User: What is the target, and where does the binder sit?

Advisor: It is biotin carboxylase from Micrococcales, possibly a single domain. The site spans a sheet edge and neighboring helices and loops.

User: Here are the sequences.

Target: MSISQDDVHFTGHAIECRINAEDPSHNFFPSPGTIRSLDWPSGEGIRVDTGVEAGSVVSPYYDSLLAKLAVHAADRDAAIAATLAALEATHIEGVKTTVPVHLALLARPEFAEVSHHSKFIETAADLMGAK

Starting 76-residue minibinder: GSRRRRRFRRLLREFEEFLKRRFPGFKVFFFFFGGTPVFTPFIVEAPADDINNPEFDELDQILDQFERYMRRFLRQ

Predicted starting complex, target first:
């Protein structure tokens, strides 16, 4: 129980992105509708936990979570690169999603420089290309 | 900023401090967007041996609960 995190060693790094049916260009309002087509990424080090498929109806009355995309790689830089690649391979039609937000955020140098703590990141219009 | 935006940010900061104590190896990224508080996507990351890390599963359950709580808060 008393083991310090400083004493724990791991052989890699994992990143999880929570993908929502929300419209980033309209203040992340829910984007309900029918998912017309859906391709999740796959491969070594990739896990997608999802309850939706093509044809699923996204309700305006419940939370908008579509999937949790988890990516593992040999180190943090590799995990960021692999997550960007997995997000680029993600294809969703019929609803707006937060996939473009994850792509923009993970590509920022500020994200790569974070090393120590949980972070609250203020929104910036330039992340969404909207303003 | 509105008083509501300040309360929302304070709640997120308190939750961030909780996560730091409970899951000290994890980084959790929250977003705040627009003039009204909206609940934005999380990114979670940590050192890990593989993608089947049970601490990710535990954290996922906590984040699911927090997200539901925050959405109710924002609807008030």
């Amino acid at each position: 129980m008393s083991i310090s995190q400083d004493d724990v060693h791991f052989t890699g790094h994992a990143i999880e992105c929570r993908i929502n049916a929300e419209d980033p260009s309209h203040n992340f309002f829910p984007s309900p509708g029918t998912i017309r087509s859906l391709d999740w990424p796959s491969g070594e080090g990739i896990r997608v936990d999802t309850g939706v498929e093509a044809g699923s109806v996204v309700s305006p009355y419940y939370d908008s979570l579509l999937a949790k995309l988890a990516v593992h790689a040999a180190d943090r830089d590799a995990a960021i690169a692999a997550t960007l690649a997995a997000l680029e391979a993600t294809h969703i039609e019929g609803v707006k999603t937060t996939v473009p937000v994850h792509l923009a955020l993970l590509a920022r140098p500020e994200f790569a420089e974070v090393s120590h703590h949980s972070k609250f990141i203020e929104t910036a219009a330039d992340l969404m290309g909207a303003k | 900023g509105s008083r509501r935006r300040r309360r929302f940010r304070r709640l997120l900061r308190e939750f961030e401090e909780f996560l730091k104590r409970r899951f000290p190896g994890f980084k959790v990224f929250f977003f705040f967007f627009g003039g009204t508080p909206v609940f934005t996507p999380f990114i979670v990351e940590a050192p890990a041996d593989d993608i089947n890390n049970p601490e990710f599963d535990e954290l996922d359950q906590i984040l699911d609960q927090f997200e539901r709580y925050m959405r109710r808060f924002l609807r008030q």

How do they meet?

Advisor: The binder's second strand pairs with the target from Gly12 to Arg18, its first strand runs beside target Lys119 to Thr123, and its second helix faces target Arg18, Arg47 and Lys68. All structures and binding outcomes here are computed predictions, not measurements.

User: Label the binder's p.Lys27Pro variant as a predicted gain, loss or neutral for binding.

Advisor: A predicted loss. In the first strand, proline keeps lysine's contacts with target His116 and His117 but drops Val114 and Ser115. Its constrained backbone may suit a strand poorly. The starting design remains the parent, which only an improvement replaces.

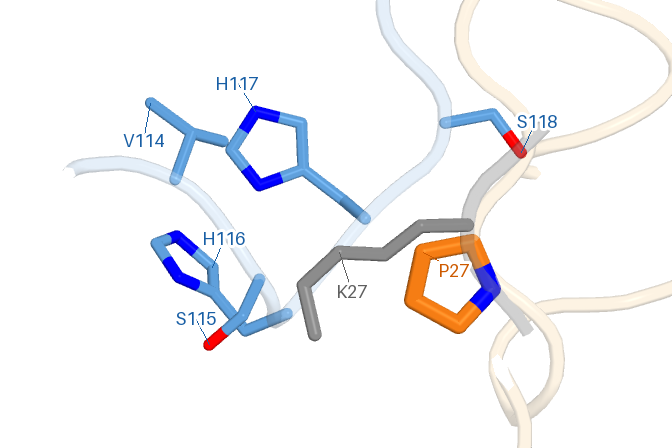
Binder p.Lys27Pro, old side chain gray and new orange, with target Val114 to Ser118 in blue. Each close-up shows one of several predicted models, with close polar atoms joined by dashes; a bond that most other predictions lack is treated as absent in the text.

User: How does p.Phe26Gln with p.Phe33Trp look for binding?

Advisor: Poor; predicted binding deteriorates. Binder loop residue 26 loses its backbone hydrogen bond to target Ser118. In the first strand, tryptophan stays against target Asn27 and Phe28 but trades Met128 for Ala124 and Ala125. Either mutation could be responsible.

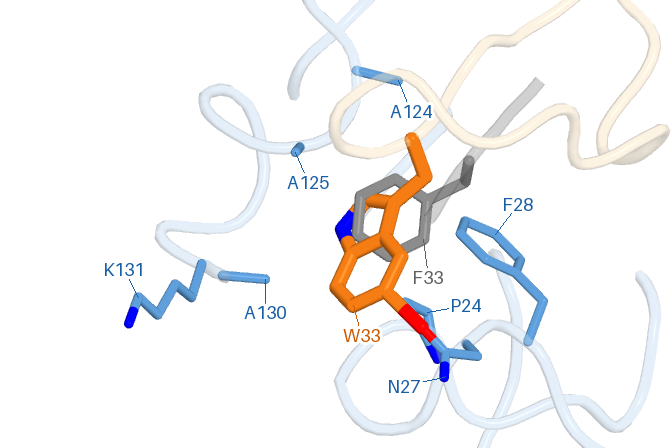
Binder p.Phe33Trp with target Asn27, Phe28, Ala124 and Ala125.

User: Is p.Phe29His predicted to bind more strongly?

Advisor: Yes, it is predicted to bind more strongly, and becomes the parent. This first-strand phenylalanine touches target Phe111, Val114 and Lys119, whereas the smaller, more polar histidine keeps only Phe111. Elsewhere, binder Lys27 no longer sits near target Arg76, and binder Phe33 reaches target Val101. Less charge repulsion may help, but histidine's own contacts don't explain the gain.

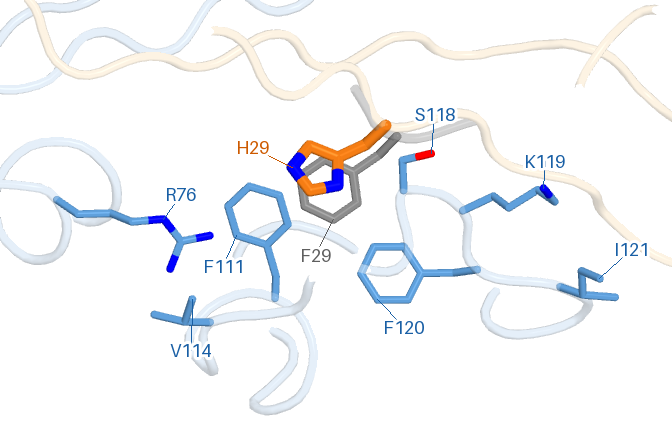
Binder p.Phe29His with target Arg76, Phe111, Val114 and Lys119.

User: Gain, loss or neutral for p.Phe42Ala with p.Asp50Asn?

Advisor: Neutral, by prediction. In the second strand, alanine gives up packing against target Arg18 but keeps the backbone hydrogen bond to it, which may matter more. Binder loop residue 50 only grazes target His72 either way.

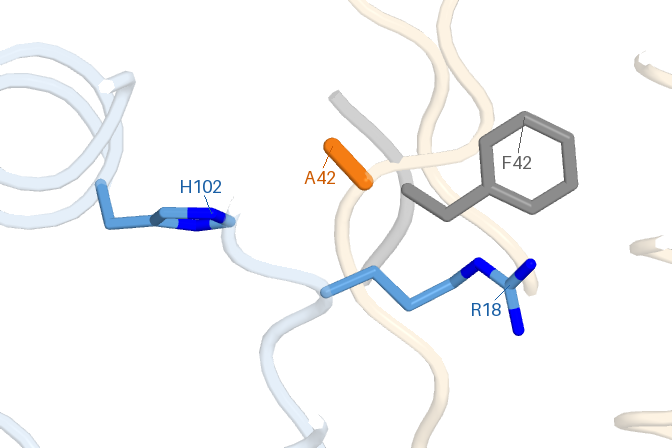
Binder p.Phe42Ala with target Arg18 and His102.

User: How does p.Asp57Phe look?

Advisor: Unremarkable, with modeled binding about unchanged. A second-helix salt bridge to target Arg47 becomes packing against the same residue. Aromatic rings can lie favorably against arginine, so one interaction may compensate for the other.

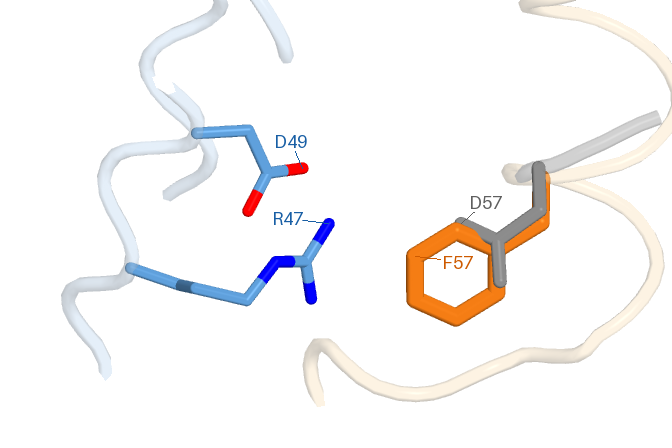
Binder p.Asp57Phe with target Arg47 and Asp49.

User: Is p.Phe30Leu expected to bind more strongly?

Advisor: No, it appears comparable. The parent's first-strand phenylalanine only brushes target Ser118 and Lys119, while leucine makes a backbone hydrogen bond with Lys119. Binder Asp57 loses its salt bridge to target Arg47, possibly offsetting that.

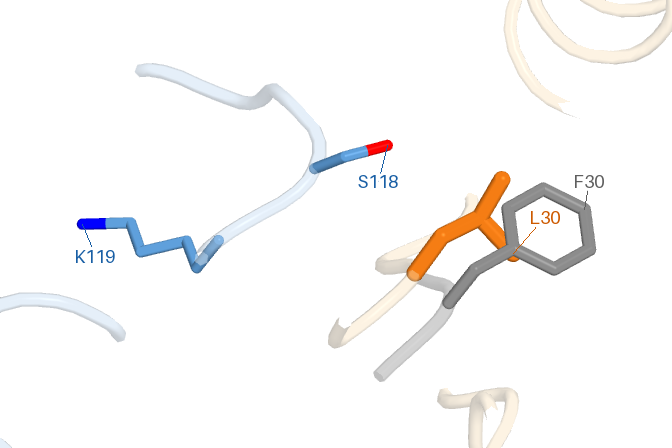
Binder p.Phe30Leu with target Ser118 and Lys119.

User: Label p.Phe42Leu as gain, loss or neutral.

Advisor: Predicted neutral. Like alanine, leucine loses the packing against target Arg18 and keeps the backbone bond, again suggesting that the ring is dispensable.

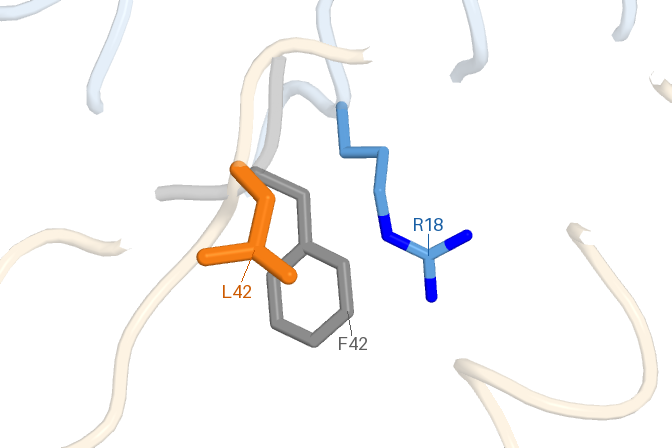
Binder p.Phe42Leu with target Arg18.

User: How does p.Phe42Arg look for binding?

Advisor: Much the same, by prediction. Arginine retains both the backbone bond and the packing with target Arg18, despite bringing like charges together. The binder shifts, and new contacts, including binder Thr40 against target Asn20, may balance the repulsion.

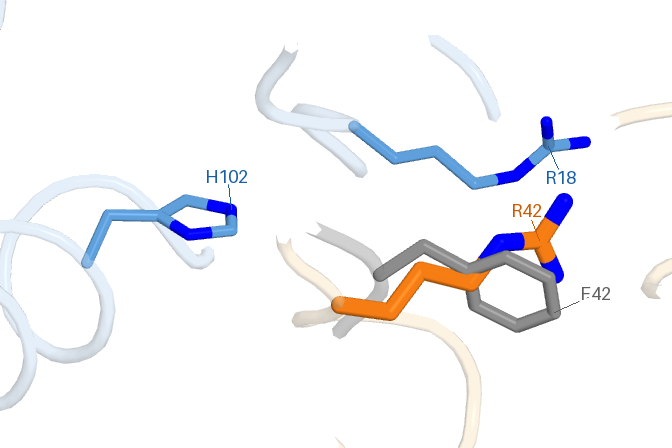
Binder p.Phe42Arg with target Arg18 and His102.

User: Is p.Lys27Ser with p.Val38Thr predicted to bind more strongly?

Advisor: No, it appears comparable. Serine, like the parent's lysine, only skims target Ser115 and His116. In the second strand, threonine has valine's branched shape and keeps its contact with target Phe28.

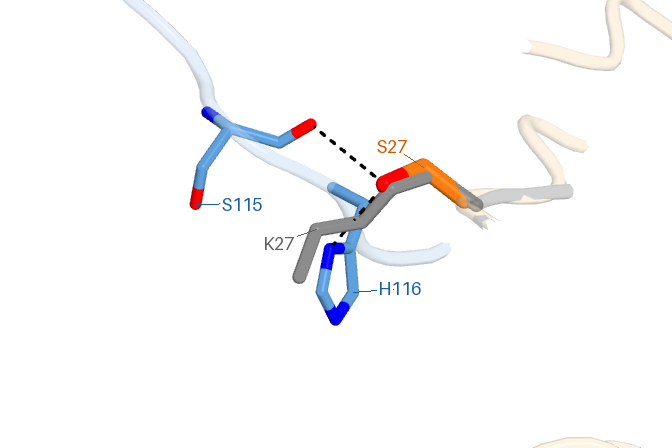
Binder p.Lys27Ser with target Ser115 and His116.

User: Which label fits p.Arg75Leu?

Advisor: Neutral for predicted binding. Near the end of the second helix, arginine hardly reaches target Pro30 and leucine makes no consistent contact, so there seems little to lose.

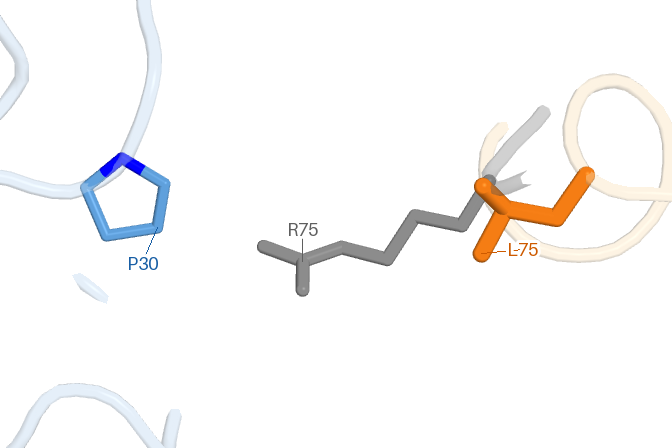
Binder p.Arg75Leu with target Pro30.

User: How does p.Phe42Ile with p.Glu67Asn look?

Advisor: Unremarkable; expected binding holds level. Isoleucine preserves the backbone bond and packing with target Arg18. On the second helix, asparagine loses glutamate's salt bridge to target Arg18 and hydrogen bond to Asn20. Binder Leu63 now rests against that arginine, perhaps compensating.

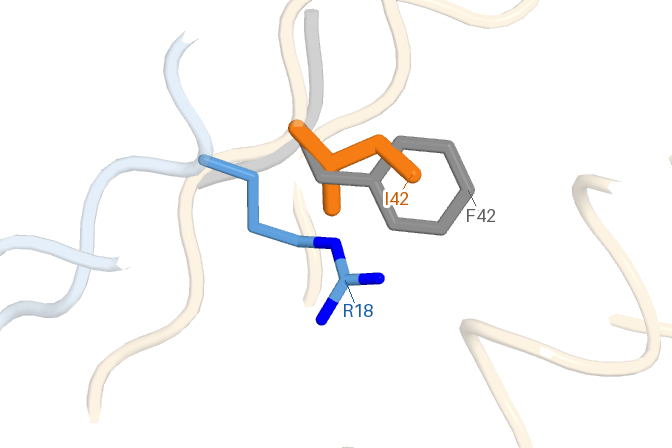
Binder p.Phe42Ile with target Arg18.

User: Is p.Ala46Ser predicted to bind more tightly?

Advisor: No, it appears similar. This second-strand residue bonds to target His13 and Ala14 through its backbone, which serine does just as alanine does.

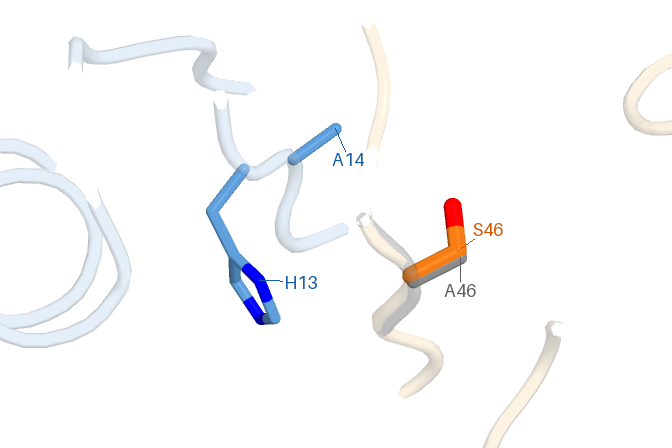
Binder p.Ala46Ser with target His13 and Ala14.

User: Gain, loss or neutral for p.Leu63Asp?

Advisor: A predicted loss. Both side chains make only glancing contact with target Arg18, but binder Phe42 trades its packing there for target Thr98 and Val101. Another acid among binder Asp60, Asp64 and Glu67 might destabilize the second helix, though the contacts leave the cause open.

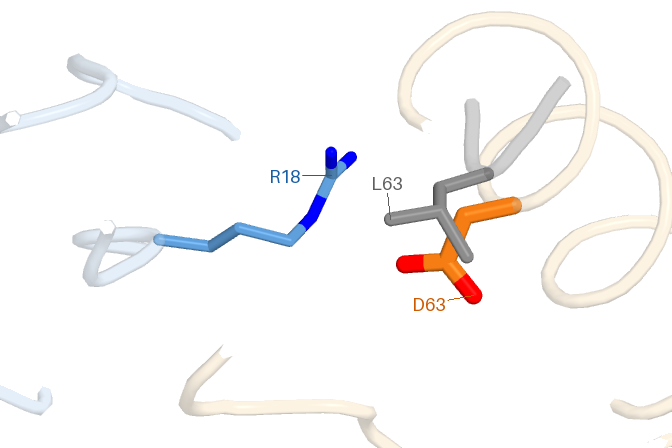
Binder p.Leu63Asp with target Arg18.

User: How does p.Arg68Tyr with p.Arg71Asn look?

Advisor: Modeled binding is about unchanged. These second-helix positions lose, respectively, a faint contact with target Asp63 and a hydrogen bond to target Ser64. Neither replacement engages the target steadily, suggesting that this stretch contributes little.

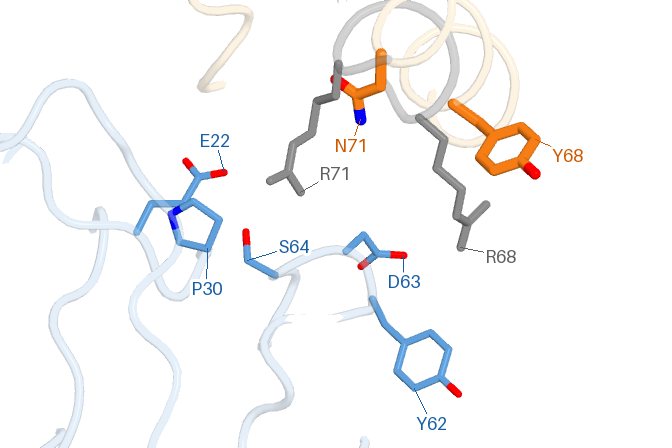
Binder p.Arg68Tyr and p.Arg71Asn with target Glu22, Asp63 and Ser64.

User: Is p.Ile43Gln with p.Ile51Val predicted to bind more strongly?

Advisor: No, the prediction is weaker binding. Second-strand Ile43 lies against target Leu106 and Phe111. Glutamine loses Phe111 while adding target Cys17, Leu105 and a hydrogen bond to His102. In the binder's loop, the shorter valine loses target Ile46 but keeps Arg47 and Ala70 to His72. Burying a polar amide or loosening the loop's fit could each outweigh the added contacts.

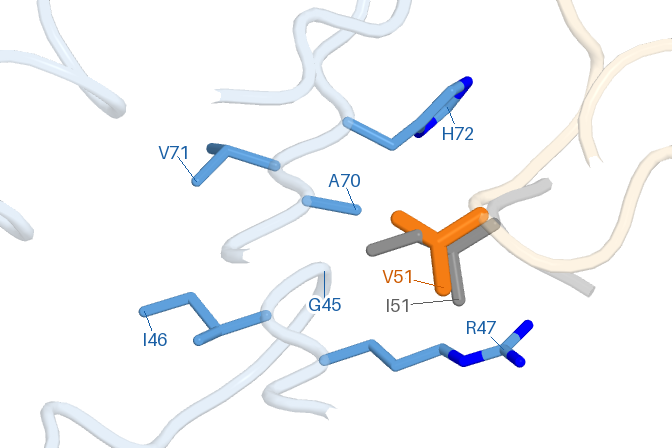
Binder p.Ile51Val with target Ile46, Arg47 and Ala70 to His72.

User: Label p.Phe33Trp with p.Glu45Gln.

Advisor: A large predicted loss. Second-strand Glu45 forms a salt bridge with target Arg76, hydrogen-bonds to His13 and touches Ile15. Uncharged glutamine loses all of these and meets target Phe111 instead. Tryptophan trades target Val101 for Asn27 and Thr123. The lost glutamate interactions are a plausible cause, but tryptophan also features in an earlier losing round.

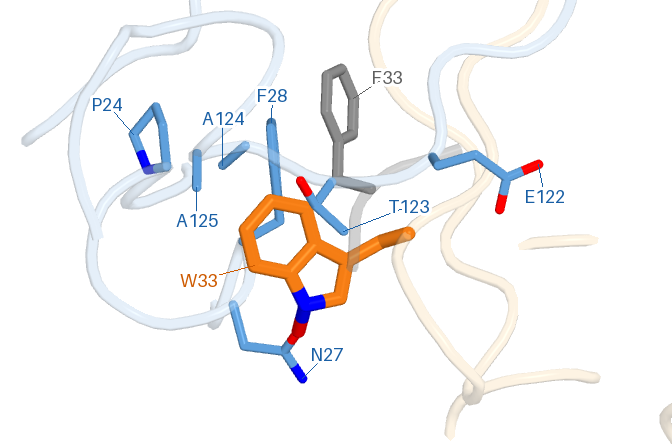
Binder p.Phe33Trp with target Asn27, Phe28, Thr123 and Ala124.

User: How does p.Glu45Val with p.Asp49Asn look?

Advisor: Very poor; predicted binding falls sharply. Valine keeps only target Ile15, losing Arg76 and His13. In the loop, asparagine largely preserves aspartate's contacts with target Phe10, Thr11 and His72. Both large losses involve removing binder Glu45, which points to its importance, although neither round isolates it.

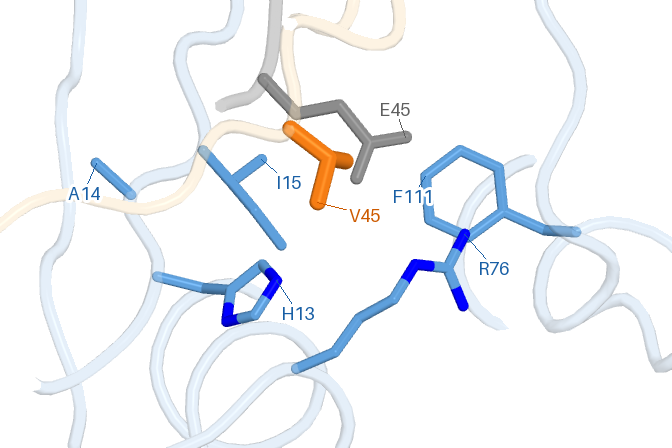
Binder p.Glu45Val with target His13, Ile15 and Arg76.

User: Is p.Phe30Trp with p.Pro41Ile predicted to bind more strongly?

Advisor: Yes, predicted binding improves, and both mutations enter the parent. In the second strand, proline touches target Val101 and His102, whereas isoleucine lies against target Arg18 and hydrogen-bonds to it through the backbone. Tryptophan has no lasting target contact, where phenylalanine had only faint ones. Isoleucine's preference for strands may help, but the credit cannot be divided between the two.

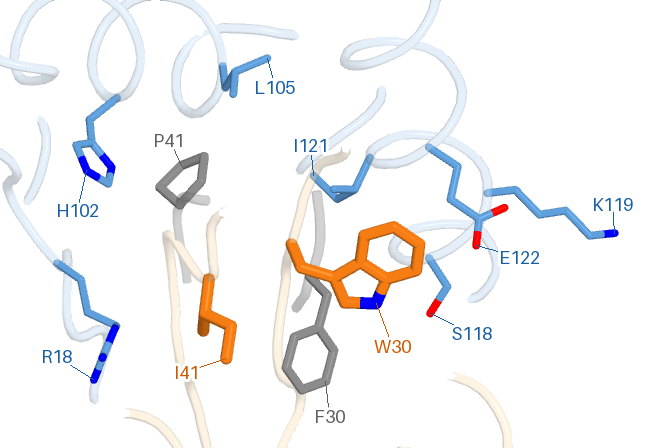
Binder p.Phe30Trp and p.Pro41Ile with target Arg18, His102, Ser118 and Lys119.

User: Gain, loss or neutral for p.Phe42Leu on this parent?

Advisor: Neutral in the prediction. Phenylalanine now rests against target His102. Leucine keeps that contact, adds target Val101 and preserves the backbone bond to Arg18, consistent with this position's earlier tolerance.

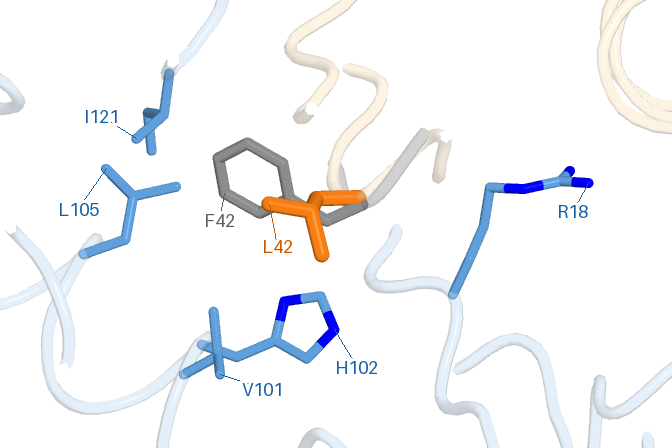
Binder p.Phe42Leu with target Arg18, Val101 and His102.

User: Which design is best overall?

Advisor: The one carrying p.Phe29His, p.Phe30Trp and p.Pro41Ile. It is predicted to bind far better than the start, and its interface is modeled with confidence.

Final sequence: GSRRRRRFRRLLREFEEFLKRRFPGFKVHWFFFGGTPVFTIFIVEAPADDINNPEFDELDQILDQFERYMRRFLRQ

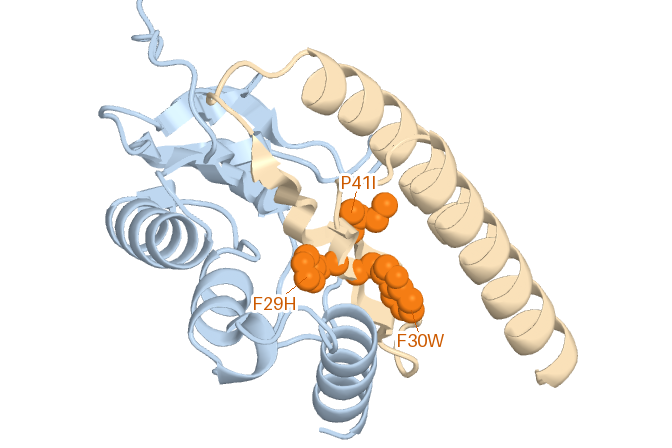
The final complex, target pale blue and binder pale orange, with side chains that differ from the start as orange spheres.

User: What does this target want from a binder?

Advisor: The predictions favor a binder strand, residues 41 to 48, whose backbone pairs with target Gly12, Ala14, Glu16 and Arg18. Along it, they appear to favor glutamate at 45 for target Arg76 and His13, and a hydrophobic side chain at 43 for target Leu106 and Phe111. Binder Ile51 covers the patch around target Ile46 and Val71, while binder Asp60 and Asp64, never mutated, pair with target Arg18 and Lys68. Histidine is favored over phenylalanine at binder position 29, as is the combination of Trp30 and Ile41 over the original pair.

Binder position 42 accepts small, hydrophobic or positive side chains, and 46, 57, 68, 71 and 75 tolerate the replacements tried. The predictions argue against proline at 27 and aspartate at 63. With evidence only from paired mutations, they also caution against tryptophan at 33, a polar residue at 43 alongside a smaller one at 51, and above all removing the acid at 45.